# Tuning a nanobody against a DUF1311 protein

The target is a DUF1311 domain-containing protein from Synechococcus sp. HK01-R.

Target sequence: MRQLLIVGALALVPQPAAAQPARIQCPGATTPQMRYCAAKSWEQSDAQLRQKVGKRLMEQWHEATKALCSYAYAPYKDGTIYPQMVVGCDDRLNRALLKEFRRRASP

Starting nanobody, numbered sequentially along the chain: QVQLQESGGGLVQAGGSLRLSCAVSGITVSDAIMYWYRQAPGKQRELVAIILTERIKYYADSAKGRFTISRDNTKNTVYLQMDNLKPEDTAVYYCNAFDDTGEYWGQGTQVTVSS

In silico complex, binder last:
Amino acid sequence: MRQLLIVGALALVPQPAAAQPARIQCPGATTPQMRYCAAKSWEQSDAQLRQKVGKRLMEQWHEATKALCSYAYAPYKDGTIYPQMVVGCDDRLNRALLKEFRRRASP
Amino acid sequence: QVQLQESGGGLVQAGGSLRLSCAVSGITVSDAIMYWYRQAPGKQRELVAIILTERIKYYADSAKGRFTISRDNTKNTVYLQMDNLKPEDTAVYYCNAFDDTGEYWGQGTQVTVSS
């Protein structure tokens, strides 16, 4: 057991370790965790789409999904969960499109 | 360890601009959700902006149209461009990062907007 540098006492009491979990379990239980999880899921689906879709169409897709998802969730725009709602909407649309590409490959 | 260091604050005339920087070490900004908060004297800390992904950003109503959050992954740095500043923007501005290892705060940088 490593000795802790605690001034003023020869205490054998371990110093409290940082309480942070080693990893977030998605979809998350708190607002910050849900934002993190939504962003990571979107990054995955975006990367997969970029392998199948050229840059021009991908830019059009990003513009359309951002606009439509922002419109769809506009009633919540002042709430703290709005950012992850929009990201979640974008992610679900990406995955719907990816499903079409998989269906094409395995009719 | 993780460090967030804000800079770029100062005194500026109303209508002016400032660019705040948050230099990050110990974590990668592109793997975290990055935030700007501010706290005026006698008020609660309030959210200003979030960058969730390269493309998806969020702004509080008080910041929309005037402030822009961005990041430079090669410098591991997050920015807040503040334009058309108003006396009401006077506050200490804090950078915040949230990732799978924890939540981290900078020490803050003072922004003072004079009339």

All structures and outcomes here are model predictions rather than experimental results.

## Trial 1: L52I

Problem: Does swapping leucine for its isomer in CDR2 matter?

Solution: L52I is predicted to be tolerated, without a gain, so the starting design stays. Isoleucine keeps leucine's contacts with target P83 and V87 and adds R35, while binder T53 and R55 lose some packing.

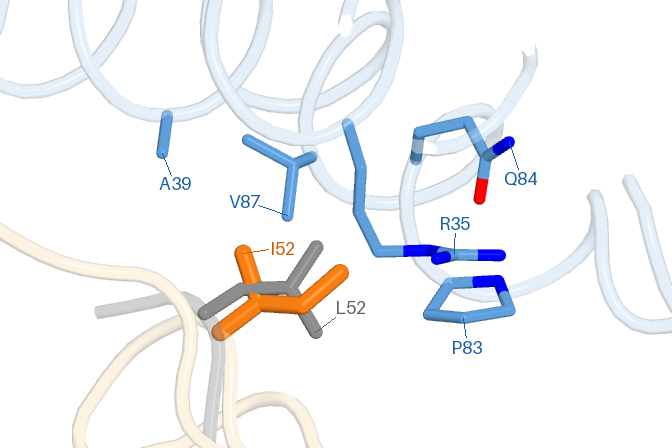
L52I, with the old side chain gray, the new one orange, and target residues including R35, P83 and V87 blue. Dashes in these pictures mark polar contacts in a single prediction; the discussion ignores those that don't recur across predictions.

## Trial 2: Y58D and G102R

Problem: What do new charges in CDR2 and CDR3 do?

Solution: With Y58D and G102R, predicted binding is much weaker. Binder Y58 originally rests against target Y82 and P83 and hydrogen-bonds to the K77 backbone, whereas binder G102 has no steady partner. The variant cannot be placed reliably, but losing the ring is a plausible cause.

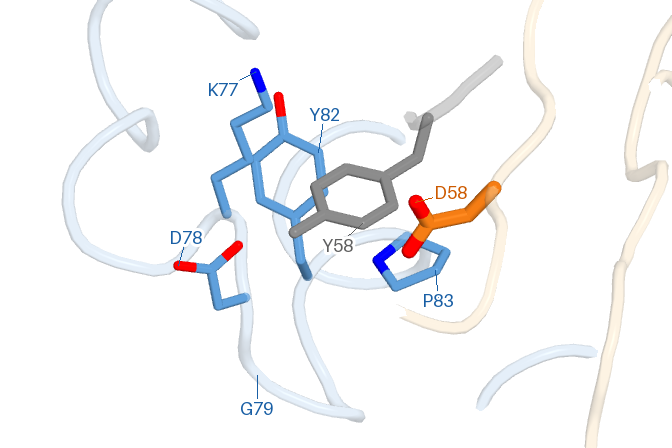
Y58D beside target K77, Y82 and P83.

## Trial 3: I33V and T101F

Problem: How does a smaller CDR1 side chain combine with a new CDR3 ring?

Solution: I33V with T101F is computed to be favorable and becomes the best design so far. Valine keeps isoleucine's contact with target Y36 but gives up R35. Phenylalanine reaches target P21 and R23, where threonine has no lasting contact, and binder D100 gains a backbone hydrogen bond with target I24. Neither mutation can be credited alone.

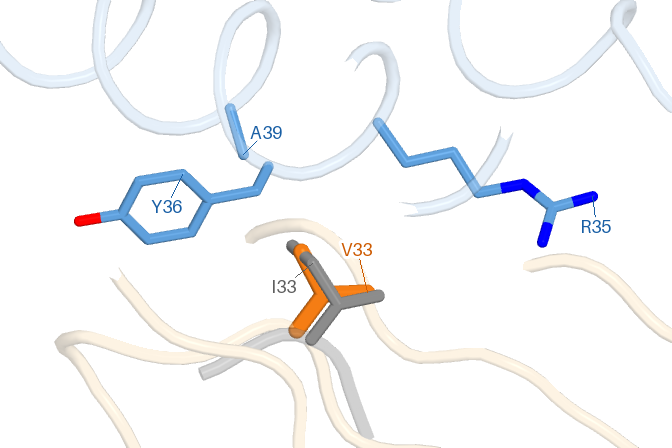
I33V near target R35, Y36 and A39.

## Trial 4: L52Y and D100S

Problem: What follows from enlarging a CDR2 residue and removing a CDR3 charge?

Solution: Predicted affinity is lower for L52Y with D100S. Tyrosine retains leucine's contacts, adding target A39 and a hydrogen bond to the Q84 backbone. However, serine reduces aspartate's salt bridge with target R23 to a hydrogen bond, and binder Y35 loses its hydrogen bond to target R35. These losses may outweigh the gains.

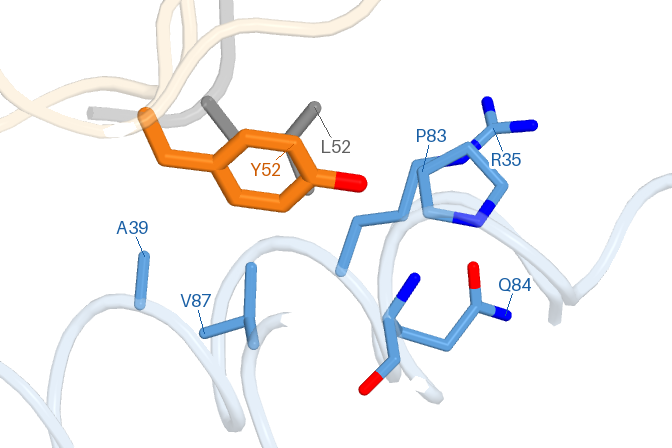
L52Y among target R35, A39, P83, Q84 and V87.

## Trial 5: I50V and D100F

Problem: How does trimming CDR2 pair with an aromatic at binder position 100?

Solution: I50V with D100F is predicted to be damaging. The shorter valine loses isoleucine's contact with target R35. Phenylalanine lies against target R23 but lacks aspartate's salt bridge to it and contact with Y36. Either mutation could be responsible.

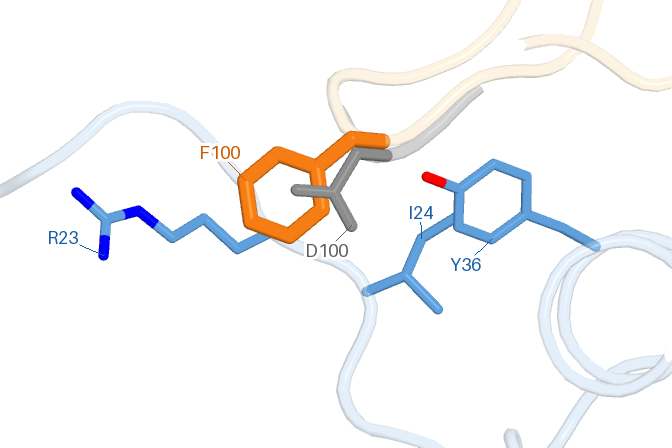
D100F with target R23, I24 and Y36.

## Trial 6: L52I and F98L

Problem: What if L52I returns alongside a leucine in CDR3?

Solution: L52I with F98L is computed to be highly unfavorable, and its binding geometry is uncertain. In the best design so far, binder F98 nestles among target I24, P32, Q33 and Y36. Since L52I alone is tolerated in the starting design, suspicion falls on removing that broad, flat ring.

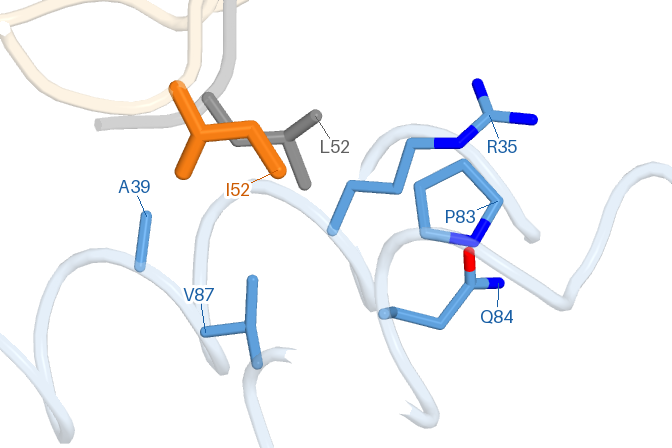
L52I near target R35, P83 and V87.

## Trial 7: Y58L and F98L

Problem: What happens when leucines replace rings in CDR2 and CDR3?

Solution: Predicted binding is far weaker with Y58L and F98L. The original rings cover separate target patches, at Y82 and P83 and around P32 and Y36. Leucine may be too small to substitute, though there is no trustworthy modelled complex to inspect.

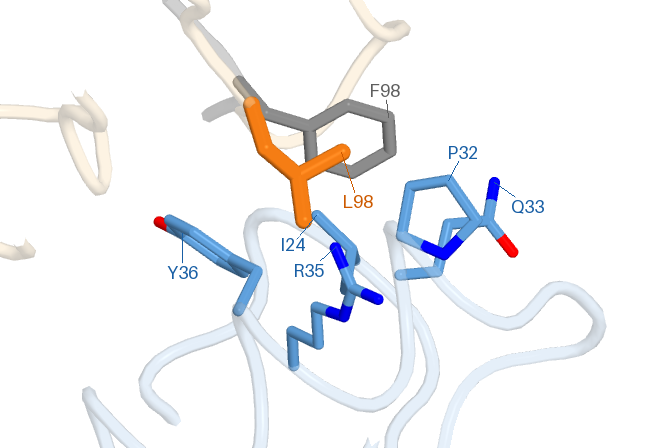
F98L among target I24, P32, Q33 and Y36.

## Trial 8: R55T

Problem: How does a short polar residue compare with arginine in CDR2?

Solution: R55T is computed to be unfavorable. Arginine stretches along target W42 and H62, while threonine makes only a backbone hydrogen bond to K66. This suggests the position needs enough surface to cover those aromatic side chains.

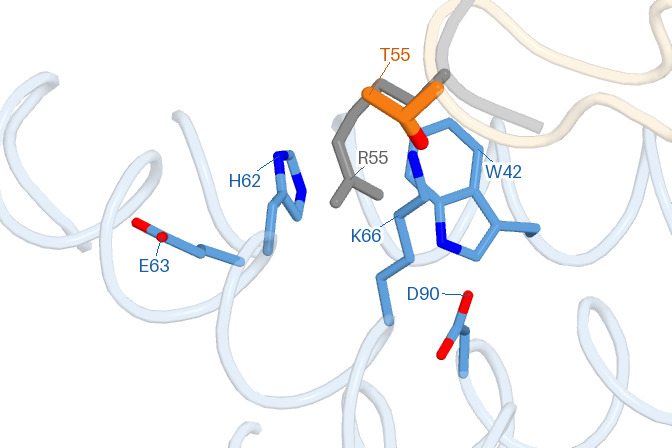
R55T beside target W42, H62 and K66.

## Trial 9: R55F and F101G

Problem: What about adding a ring to CDR2 and removing one from CDR3?

Solution: R55F with F101G is predicted to be advantageous, and both carry forward. Phenylalanine preserves arginine's contacts with target W42 and H62, and a neutral ring may suit them better. Glycine gives up target R23 and only grazes P21, while binder V33 gains contact with target R35. Each mutation's share remains unresolved.

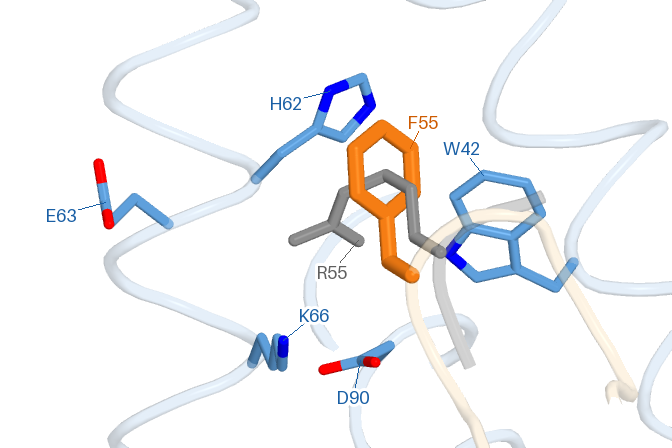
R55F beside target W42, H62 and K66.

## Trial 10: F98Y and D99Y

Problem: How do adjacent tyrosines fare in CDR3?

Solution: F98Y and D99Y together give lower predicted affinity. Binder Y98 keeps target P32, Q33 and Y36 but loses I24, perhaps because its hydroxyl fits poorly. Binder Y99 meets target Y36, which aspartate only brushes, while binder D100 loses its own contact there.

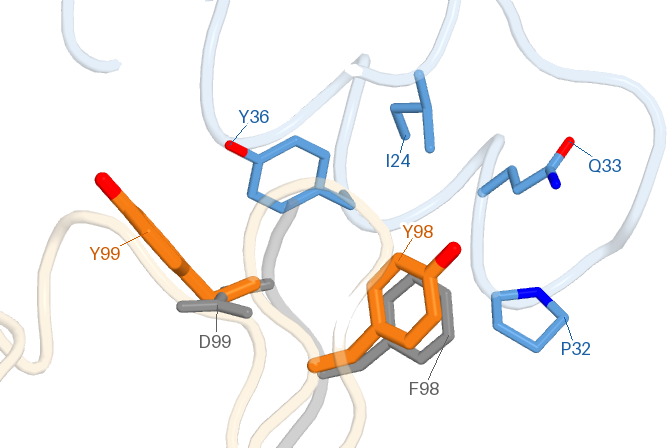
F98Y and D99Y with target I24, P32, Q33 and Y36.

## Trial 11: Y58G and F98L

Problem: What does glycine in CDR2 do alongside F98L?

Solution: Y58G with F98L is predicted to be severely damaging. Glycine removes the side chain touching target P83, and leucine replaces the ring beside P32 and Y36. No dependable pose emerges, consistent with at least one ring anchoring the binder.

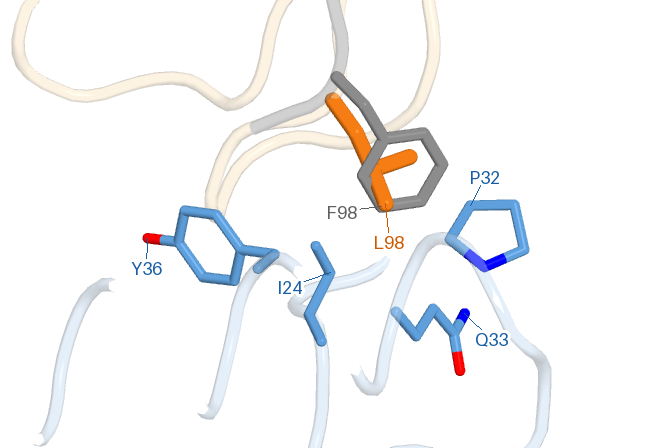
F98L near target I24, P32, Q33 and Y36.

## Trial 12: G101R

Problem: Does a long, charged residue at binder position 101 matter?

Solution: G101R leaves predicted affinity about the same and is not kept. Glycine skims target P21, and arginine merely skims P21 and A22, suggesting a peripheral position.

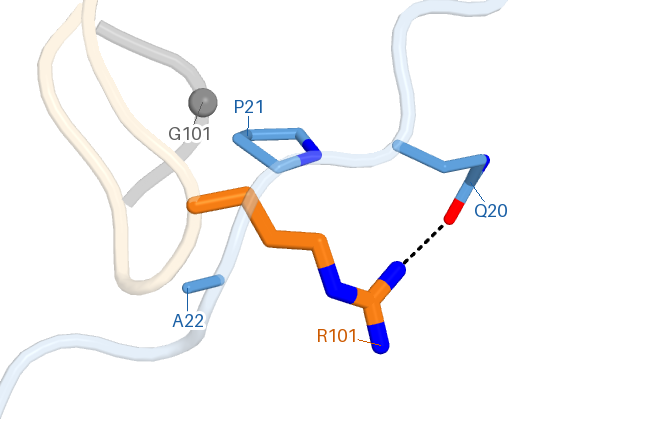
G101R beside target Q20, P21 and A22.

## Trial 13: D99Y and D100A

Problem: What if both CDR3 aspartates are replaced?

Solution: Predicted affinity is much lower with D99Y and D100A. Beforehand, binder D100 leans on target Y36, and binder D99 lightly touches target I24 and Y36. The variant's placement is too uncertain for contacts to explain the result, although D99Y also appears in the unfavorable trial 10.

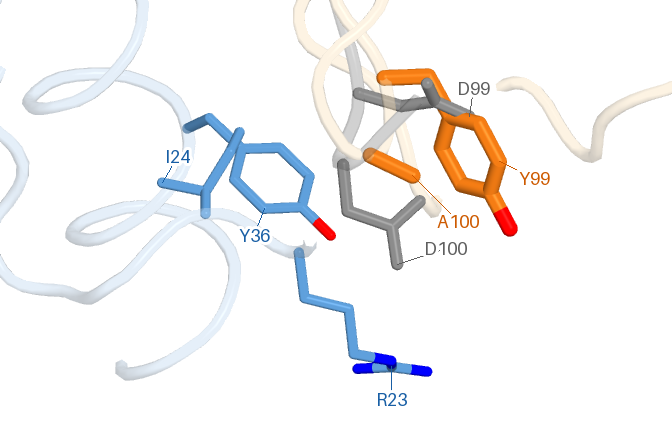
D99Y and D100A, overlaid on the earlier design's pose, with target R23, I24 and Y36.

## Trial 14: D100G and G101L

Problem: How does CDR3 respond to shifting a glycine and adding leucine?

Solution: D100G with G101L is predicted to be tolerated, leaving the best design so far unchanged. Glycine trades aspartate's contact with target Y36 for a backbone hydrogen bond with I24, and leucine reaches target R23. The aspartate thus appears replaceable in this setting.

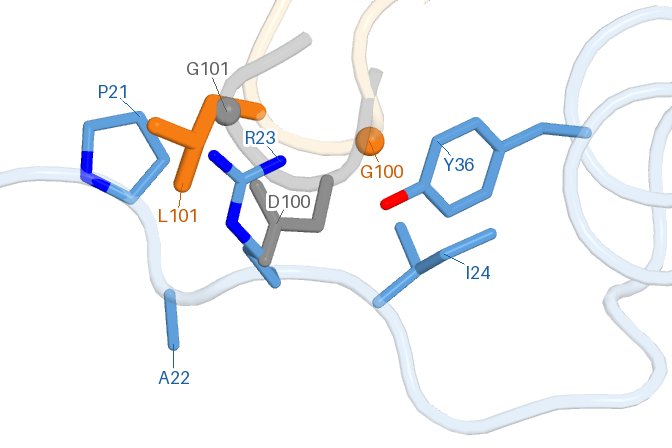
D100G and G101L with target P21, R23, I24 and Y36.

## Trial 15: I56F

Problem: What does a larger hydrophobic residue do at CDR2 position 56?

Solution: Predicted binding is stronger with I56F, which carries forward. Isoleucine touches target V86 and V87, whereas phenylalanine spans W42, K66, V87 and D90. The ring probably fills the space between these helical residues more fully. Binder T53 also gains contact with target E43.

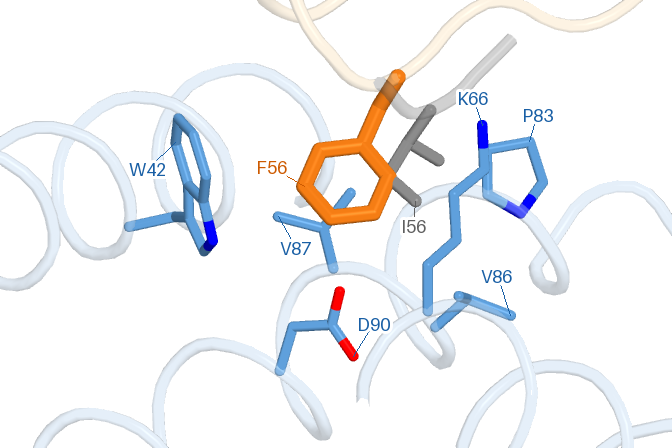
I56F among target W42, K66, V86, V87 and D90.

## Trial 16: Y35E and F56M

Problem: How does an acid in CDR1 combine with a flexible CDR2 side chain?

Solution: Y35E with F56M is computed to be strongly unfavorable. Glutamate forms a salt bridge with target R35, replacing tyrosine's packing and hydrogen bond. Methionine touches target V86, V87 and D90 but loses W42 and K66. The new charge pair apparently cannot repay the lost aromatic packing.

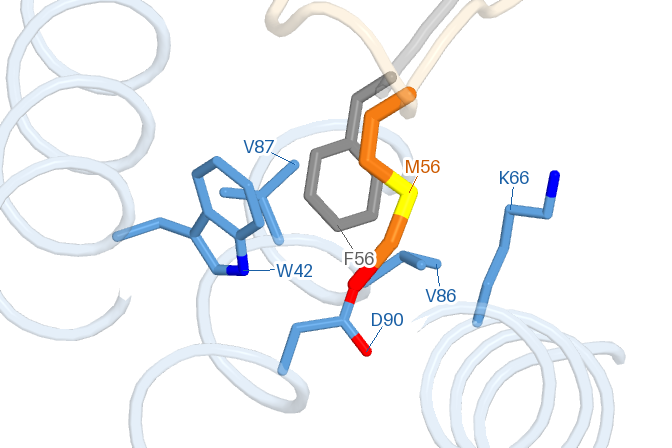
F56M among target W42, K66, V86, V87 and D90.

## Trial 17: D31I and Y58W

Problem: What comes of removing a CDR1 charge and enlarging a CDR2 ring?

Solution: Predicted binding is essentially unchanged by D31I with Y58W, and neither is kept. Aspartate's salt bridge with target K40 gives way to a backbone hydrogen bond. Tryptophan covers target Y82 and P83 as tyrosine does, suggesting that either ring can serve.

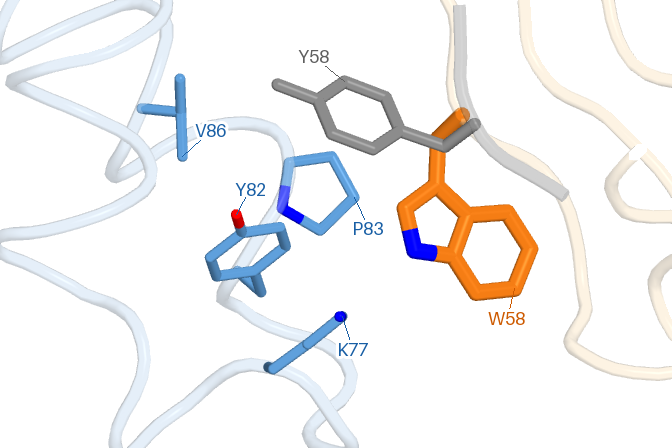
Y58W beside target K77, Y82, P83 and V86.

## The resulting design

The overall best comes from trial 15 and differs from the start by I33V, R55F, I56F and T101G. Its predicted binding is far stronger, and its interface is modelled with confidence.

Final sequence: QVQLQESGGGLVQAGGSLRLSCAVSGITVSDAVMYWYRQAPGKQRELVAIILTEFFKYYADSAKGRFTISRDNTKNTVYLQMDNLKPEDTAVYYCNAFDDGGEYWGQGTQVTVSS

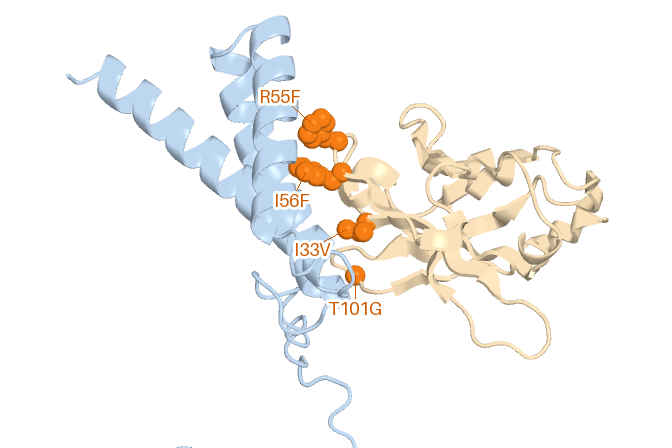
The whole final complex, with the target pale blue, the binder pale orange and side chains that differ from the start as orange spheres.

## What this target wants from a binder

The predictions favor aromatic side chains across several patches. Binder F55 covers target W42 and H62, and binder F56 spans target W42, K66, V87 and D90. Tyrosine or tryptophan at binder position 58 suits target Y82 and P83, while phenylalanine at 98 suits target I24, P32, Q33 and Y36. Binder Y35 supplies packing and a hydrogen bond at target R35.

Binder position 101 accepts varied side chains, and the aspartates at 31 and 100 are replaceable in some pairings, although most pairs altering 100 are unfavorable. The predictions argue against a short polar residue at 55. With the caveat that the evidence comes from paired mutations, they also discourage tyrosine at 99 and removing the rings at 35, 56, 58 or 98, even in exchange for a salt bridge.